# Mutating an antibody Fv against an Actinomycetota anti-sigma factor antagonist

The target, an anti-sigma factor antagonist from Actinomycetota: MFEIRAEPAGDGVVVVRPAGEVDLTVSRAFEQALLDLAGAHAAPRIIVDLEQLYFLDSSGVHALIRGYHAANQAGGSLVVRNATGVVARVLQITGVAEALGLTAVAETEEHRKGA

The starting Fv, with its heavy chain (HC) and light chain (LC) each numbered sequentially: VH: EVKLEESGGGLVQPGGSMKLSCAASGFIFGIAEIDWVRQSPEKGLEWVAEIIQVPPSSAIHYAESVKGRFTVSRDDSKSSVYLQMNSLRAEDTGIYYCSGSNISYWGQGTLVTVSA VL: QVVLTQSPGIMSASPGEKVTITCSASSSVKFMYWFQQKPGTSPKLWIYSNRNLASGVPARFRGSGSGTSYSLTISRMEAEDAATYYCQQYDSDSYTFGGGTKLEIK

Computed backbone of the complex, before any changes:
Amino acid sequence: MFEIRAEPAGDGVVVVRPAGEVDLTVSRAFEQALLDLAGAHAAPRIIVDLEQLYFLDSSGVHALIRGYHAANQAGGSLVVRNATGVVARVLQITGVAEALGLTAVAETEEHRKGA
Amino acid sequence: EVKLEESGGGLVQPGGSMKLSCAASGFIFGIAEIDWVRQSPEKGLEWVAEIIQVPPSSAIHYAESVKGRFTVSRDDSKSSVYLQMNSLRAEDTGIYYCSGSNISYWGQGTLVTVSA
Amino acid sequence: QVVLTQSPGIMSASPGEKVTITCSASSSVKFMYWFQQKPGTSPKLWIYSNRNLASGVPARFRGSGSGTSYSLTISRMEAEDAATYYCQQYDSDSYTFGGGTKLEIK
């Protein structure tokens, strides 16, 4: 079961919230949604909020990386945040967490930087 | 700053082999997307292959015209991507570019000439 | 795979003329890209996602179209616009380019 919502968050930012599971059966739809957002306007600033996603495999990671490159091609950016559980582990094990801006949950991030 | 630099081109006979290199810097190499694109007077720009890093492995795709003859690989310690070209034909002649981030950044190109 | 057909293959324009270069696709394309290439240099991204100008591209350039029909327009030709222009699309796992349009200044 897979759903995806996107909404403006001000200052040229779009927050994308996939929900459910991303695997090979839906990875193309997930990828296409990210590509559509990256192509919709100049310099898109995309935040992929993974809080509602409870499964992500290599096909889903592939989709995120495609979106990242599409956003950068358009002069914008794509980052992920709020990954938990197995989704966070997949992003960390695959080595893409830091590249996609996933440093830690917000509280841990601020504690680590001494905020 | 993103920088791409191709090397390894030259003259080769039909049926021969050649390996091209692409040194990349300014990329996050662990998720880099690198393409090989070639250019000839007859066909203009023609996409050849891509490698996108999807750790712990890579996704690799080839144009139909080069499948089975060309192989893309990478060496993380040198931040480099390679194009091994085998069974070369006259129609493979052209300037070979490496490019990155959905072909947004291009190197200067290296000339490959396949001629008897 | 999607085939991109550019027209015309070669054209000339005088300074100040309006220029239109077309790109037809064999099947529907959601996002078209345009590259400019001058002799002895590598291609440069010129227009992305149908109509957005890349950094440094003059405002006289315009991208338009949808589906299977796209165009690049120069409202008033300048000498520096003489170059070859390529359209390009990406589907799934491959890129395809148009055959190019060589634009010369008269």

All structures here are computer models, and every effect on binding is predicted from them rather than measured.

## Round 1: LC Lys30 to His and LC Tyr90 to Trp

The model suggests that LC Lys30 to His with LC Tyr90 to Trp leaves affinity much lower than before. In the starting design, our first template, LC Lys30 forms a salt bridge with target Asp36, and LC Tyr90 hydrogen-bonds to target Arg66. The mutant has no reliable pose. Histidine is mostly uncharged and tryptophan lacks a hydroxyl, so either swap could be responsible.

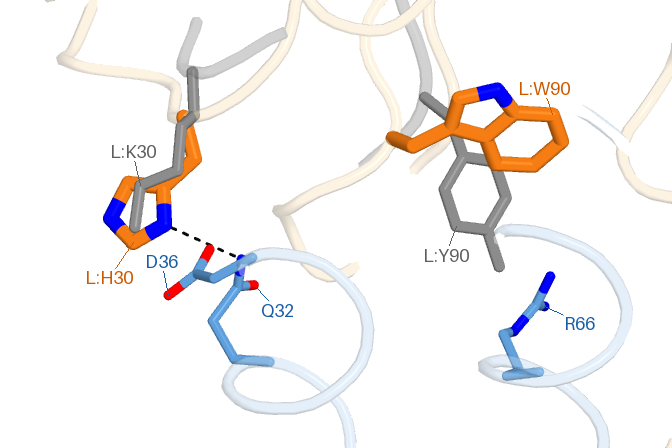
LC Tyr90 to Trp and LC Lys30 to His near target Gln32, Asp36 and Arg66, with old side chains gray, new ones orange and target residues blue. Throughout, dashed lines are the polar contacts of just the one model drawn; the discussion ignores those that don't recur across predictions.

## Round 2: LC Tyr90 to Met

Following LC Tyr90 to Met, the complex is predicted to show impaired binding. The model cannot place this mutant with confidence. Methionine has neither the ring nor the hydroxyl, which suggests that tyrosine's hydrogen bond to target Arg66 is worth keeping.

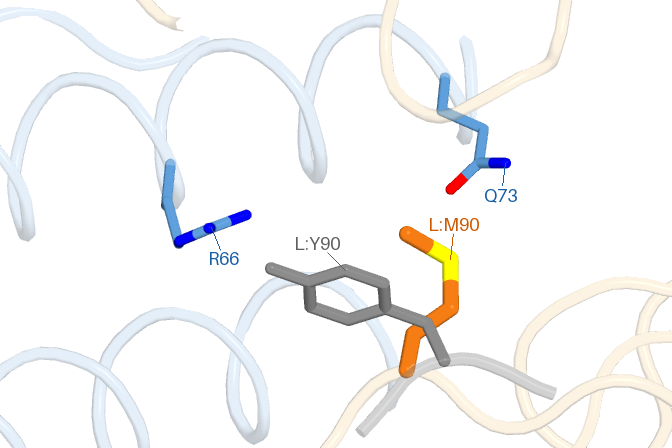
LC Tyr90 to Met, with target Arg66 and Gln73.

## Round 3: HC Ser104 to Asp and LC Phe31 to Tyr

Relative to the template, HC Ser104 to Asp with LC Phe31 to Tyr is expected to bind far worse. HC Ser104 only grazes target Gln73, while LC Phe31 rests against target Asp36 and Gly39. No dependable pose emerges, so it is unclear whether the added charge or the added hydroxyl is at fault.

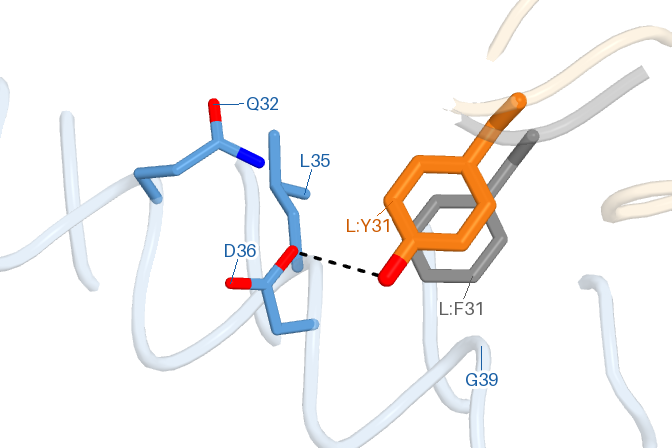
LC Phe31 to Tyr, with target Gln32, Leu35, Asp36 and Gly39.

## Round 4: HC Asn102 to Val and LC Asp93 to Glu

The model suggests that HC Asn102 to Val with LC Asp93 to Glu lowers affinity sharply. In the template, HC Asn102 touches target His69 and hydrogen-bonds through its backbone to target Gln73. LC Asp93 forms salt bridges with target Arg28 and Arg66. The mutant's pose is uncertain, but valine's branching or glutamate's extra length may fit poorly.

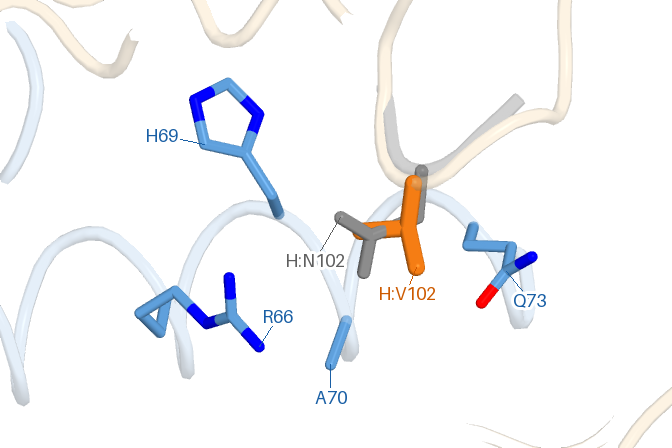
HC Asn102 to Val, with target Arg66, His69, Ala70 and Gln73.

## Round 5: HC Ser101 to Thr

Following HC Ser101 to Thr, the modelled complex shows greatly improved binding. In the third HC binding loop, CDR-H3, serine only brushes target His69 and Gln73, whereas threonine packs against target Asn72 and Gln73. The extra methyl group plausibly fills a small gap along this helix while keeping the hydroxyl. This mutant becomes the template.

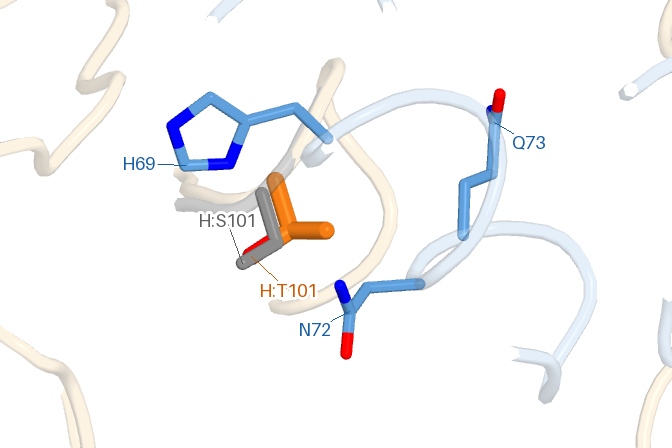
HC Ser101 to Thr, with target His69, Asn72 and Gln73.

## Round 6: HC Ile52 to Asn

Compared with the template, HC Ile52 to Asn probably binds much worse, according to the model. The isoleucine, in CDR-H2, lies against target His62, Ile65 and Arg66. The mutant has no trustworthy pose, and a polar amide is likely a poor substitute for this hydrophobic packing.

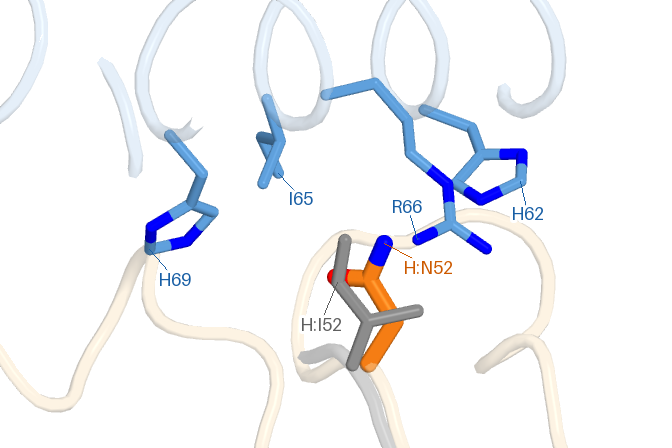
HC Ile52 to Asn laid onto the template's pose, with target His62, Ile65, Arg66 and His69.

## Round 7: HC Pro55 to Phe

The model suggests that HC Pro55 to Phe leaves affinity far below the template's. Proline sits against target Thr94 and Val96, and the mutant cannot be placed reliably. Proline's compact ring may both suit this patch and hold CDR-H2 in shape.

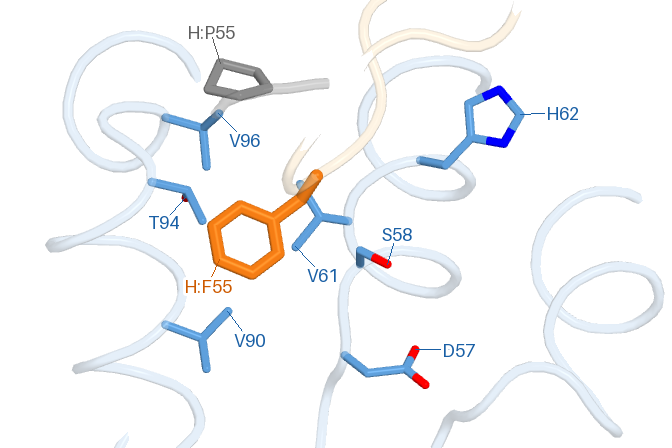
HC Pro55 to Phe laid onto the template's pose, with target residues including Val61, Thr94 and Val96.

## Round 8: HC Pro55 to Asn and LC Tyr33 to Thr

Following HC Pro55 to Asn and LC Tyr33 to Thr, predicted binding is badly impaired. HC Asn55 trades proline's packing for a backbone-to-backbone hydrogen bond with target Thr94, and neighbouring HC Val54 loses target Val61. LC Thr33 gives up tyrosine's contact with target Gln73. New contacts elsewhere, including a hydrogen bond from HC Ser104 to target Gln73, apparently cannot make up for the lost packing.

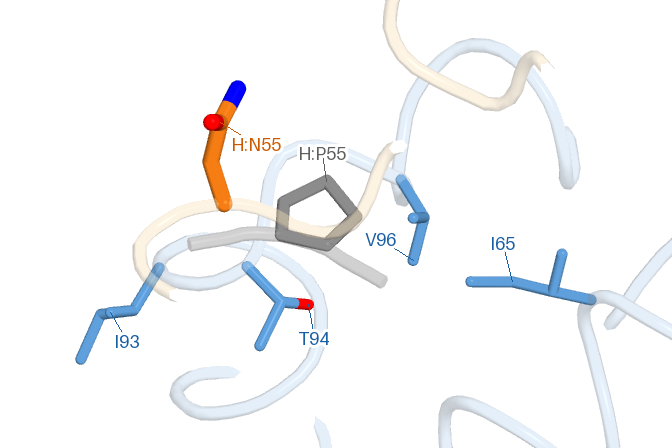
HC Pro55 to Asn, with target Ile65, Ile93, Thr94 and Val96.

## Round 9: HC Ile31 to Tyr and HC Ala32 to Pro

Relative to the template, HC Ile31 to Tyr with HC Ala32 to Pro is predicted to bind far worse. HC Ile31, in CDR-H1, nestles among target Ile65, Tyr68, Val96 and Ala99, and its backbone hydrogen-bonds to target His69, which HC Ala32 just grazes. The mutant's pose is unresolved. Tyrosine may overfill this hydrophobic site, or proline may distort the loop.

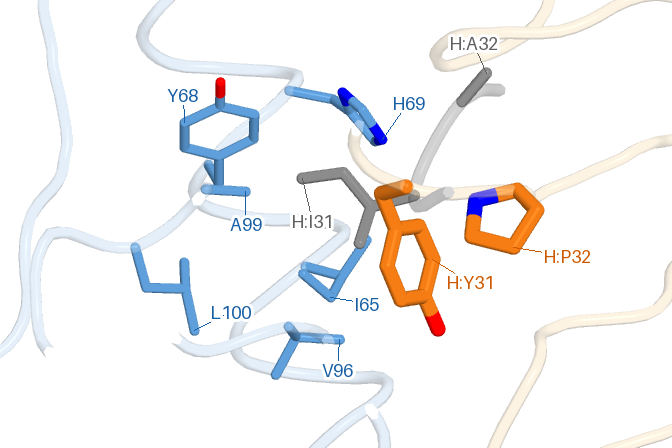
HC Ile31 to Tyr and HC Ala32 to Pro, with target Ile65, Tyr68, His69, Val96, Ala99 and Leu100.

## Round 10: HC Gln53 to Leu

The model suggests that HC Gln53 to Leu greatly reduces affinity. Both side chains make only glancing contact with target Ile65, so the contacts do not explain the drop.

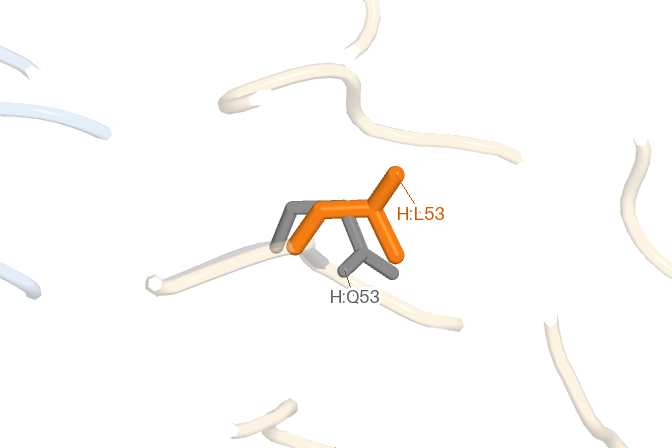
HC Gln53 to Leu, with no target residue close enough to be drawn.

## Round 11: HC Gly30 to Lys and HC Glu33 to Leu

Following HC Gly30 to Lys and HC Glu33 to Leu, the complex is predicted to show improved binding. HC Lys30 reaches target Gly95, where glycine made no lasting contact. HC Leu33 keeps glutamate's packing against target His69 and adds a backbone hydrogen bond to it. Elsewhere, LC Tyr90 gains packing against target Arg66, while HC Val54 loses target Ile65.

The longer reach could help, as could removing a charge from the interface, and the two effects cannot be separated. Both mutations join the template.

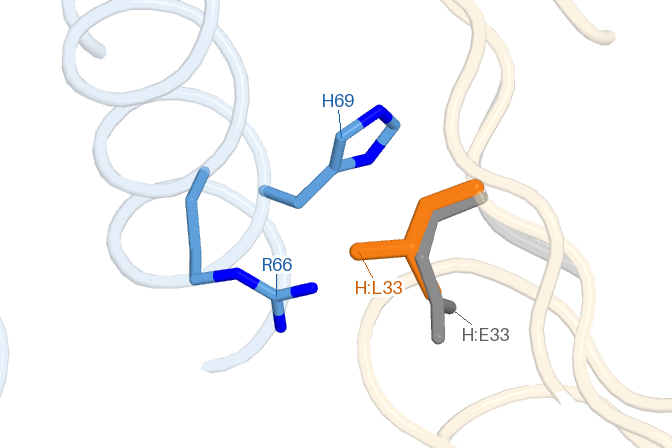
HC Glu33 to Leu, with target Arg66 and His69.

## Round 12: HC Gln53 to Asp and LC Tyr90 to Gly

Against the template, HC Gln53 to Asp with LC Tyr90 to Gly is expected to bind much worse. HC position 53 still only skims target Ile65. LC Gly90 loses tyrosine's packing against target Leu35 and Arg66, along with the hydrogen bond to that arginine. HC Leu33, Thr101 and Asn102 each shed a contact too, despite a couple of gains. The missing tyrosine is a natural suspect, but round 10 shows that HC position 53 is also sensitive.

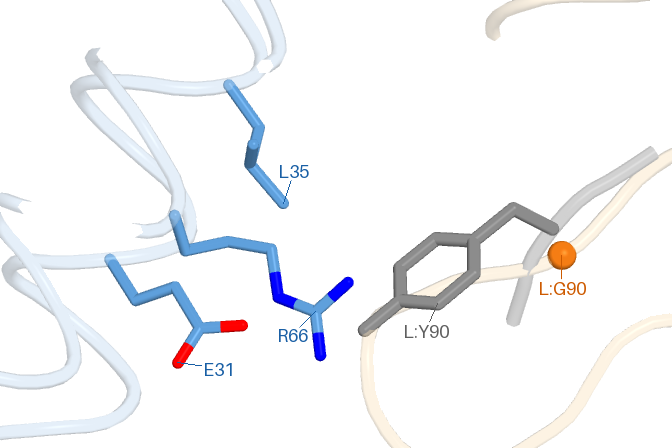
LC Tyr90 to Gly, with target Glu31, Leu35 and Arg66.

## Round 13: HC Glu50 to Asp and LC Tyr33 to Leu

The model suggests that HC Glu50 to Asp with LC Tyr33 to Leu leaves affinity much lower. In the template, HC Glu50 forms a salt bridge with target Arg66, and LC Tyr33 leans on target Gln73. The mutant has no convincing pose, but both replacements are shorter and may fall short of their partners.

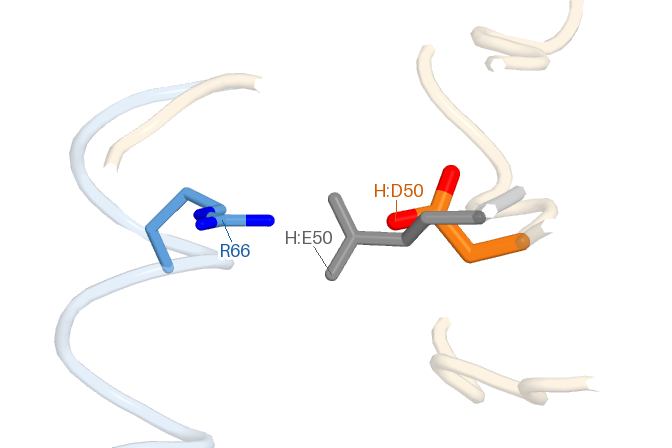
HC Glu50 to Asp, with target Arg66.

## Round 14: HC Asn102 to Tyr and LC Asp93 to Trp

Following HC Asn102 to Tyr and LC Asp93 to Trp, modelled binding improves. HC Tyr102 keeps asparagine's contacts with target His69 and Gln73, extends over target Arg66 and Ala70, and hydrogen-bonds to the Arg66 backbone. LC Trp93 gives up both salt bridges but packs against target Arg28, His62 and Arg66. It also hydrogen-bonds to target Glu31, whose negative charge previously lay close to the aspartate's.

Broad aromatic rings may suit this surface better than the valine and glutamate of round 4, though neither mutation is tested alone. Both carry forward.

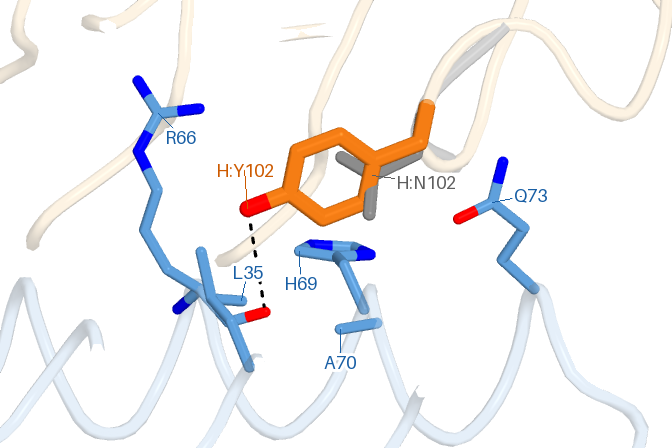
HC Asn102 to Tyr, with target Leu35, Arg66, His69, Ala70 and Gln73.

## Round 15: HC Ala32 to Gly and HC Glu50 to Asp

Relative to the template, HC Ala32 to Gly with HC Glu50 to Asp is predicted to bind far worse. Again the pose is uncertain. Aspartate may be too short for the salt bridge to target Arg66, as in round 13, although glycine could also loosen CDR-H1 beside target His69.

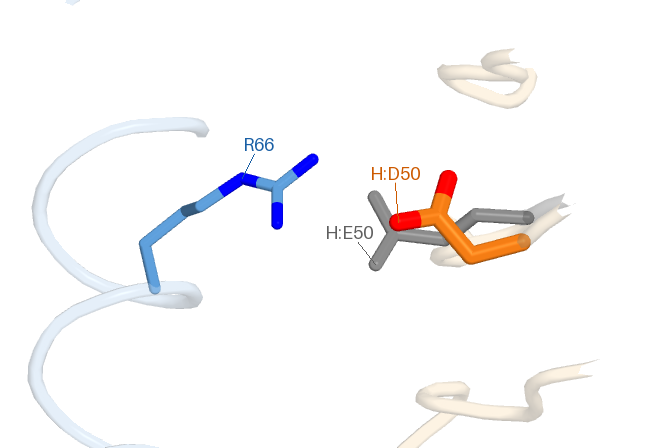
HC Glu50 to Asp laid onto the template's pose, with target Arg66.

## The resulting design

The best design comes from round 14 and carries HC Gly30 to Lys, HC Glu33 to Leu, HC Ser101 to Thr, HC Asn102 to Tyr and LC Asp93 to Trp. Its interface is confidently modelled, and it is predicted to bind far better than the starting Fv.

Its sequence: VH: EVKLEESGGGLVQPGGSMKLSCAASGFIFKIALIDWVRQSPEKGLEWVAEIIQVPPSSAIHYAESVKGRFTVSRDDSKSSVYLQMNSLRAEDTGIYYCSGTYISYWGQGTLVTVSA VL: QVVLTQSPGIMSASPGEKVTITCSASSSVKFMYWFQQKPGTSPKLWIYSNRNLASGVPARFRGSGSGTSYSLTISRMEAEDAATYYCQQYDSWSYTFGGGTKLEIK

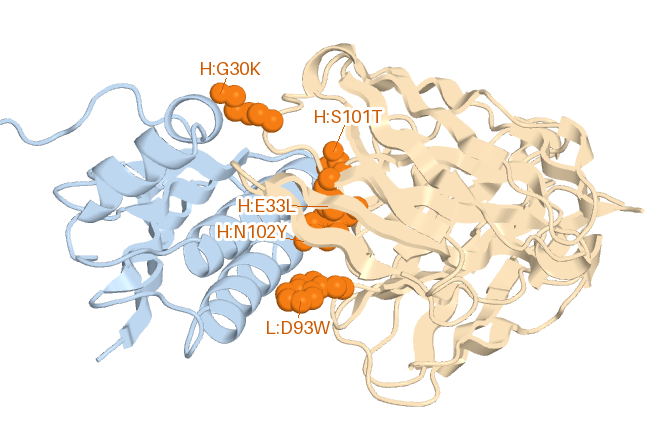
The whole final complex, with the target pale blue, the binder pale orange and side chains that differ from the start as orange spheres.

## What this target wants from a binder

The predictions favor a binder that grips the target helix running from His62 to Gln73. Around target Arg66, that means a long acidic side chain at HC Glu50, a hydroxyl-bearing ring at LC Tyr90, and the aromatic pair HC Tyr102 and LC Trp93. Near target His69, Asn72 and Gln73, the favored contacts come from HC Leu33, LC Tyr33 and the small, branched HC Thr101, the only gain traced to a single mutation.

The patch around target Ile65 and Val96 appears to prefer compact hydrophobic residues: HC Ile31, Ile52, Val54 and Pro55. At the edges, the best design has HC Lys30 hydrogen-bonding to the backbone of target Gly95, and LC Lys30 and Phe31 meeting target Asp36.

The predictions argue against polar or bulky replacements in the hydrophobic patch, and against replacing LC Tyr90 or HC Gln53, despite the latter's minimal contact. Shortening HC Glu50 or LC Tyr33 and changing HC Ala32 also look risky, though that evidence comes only from paired mutations.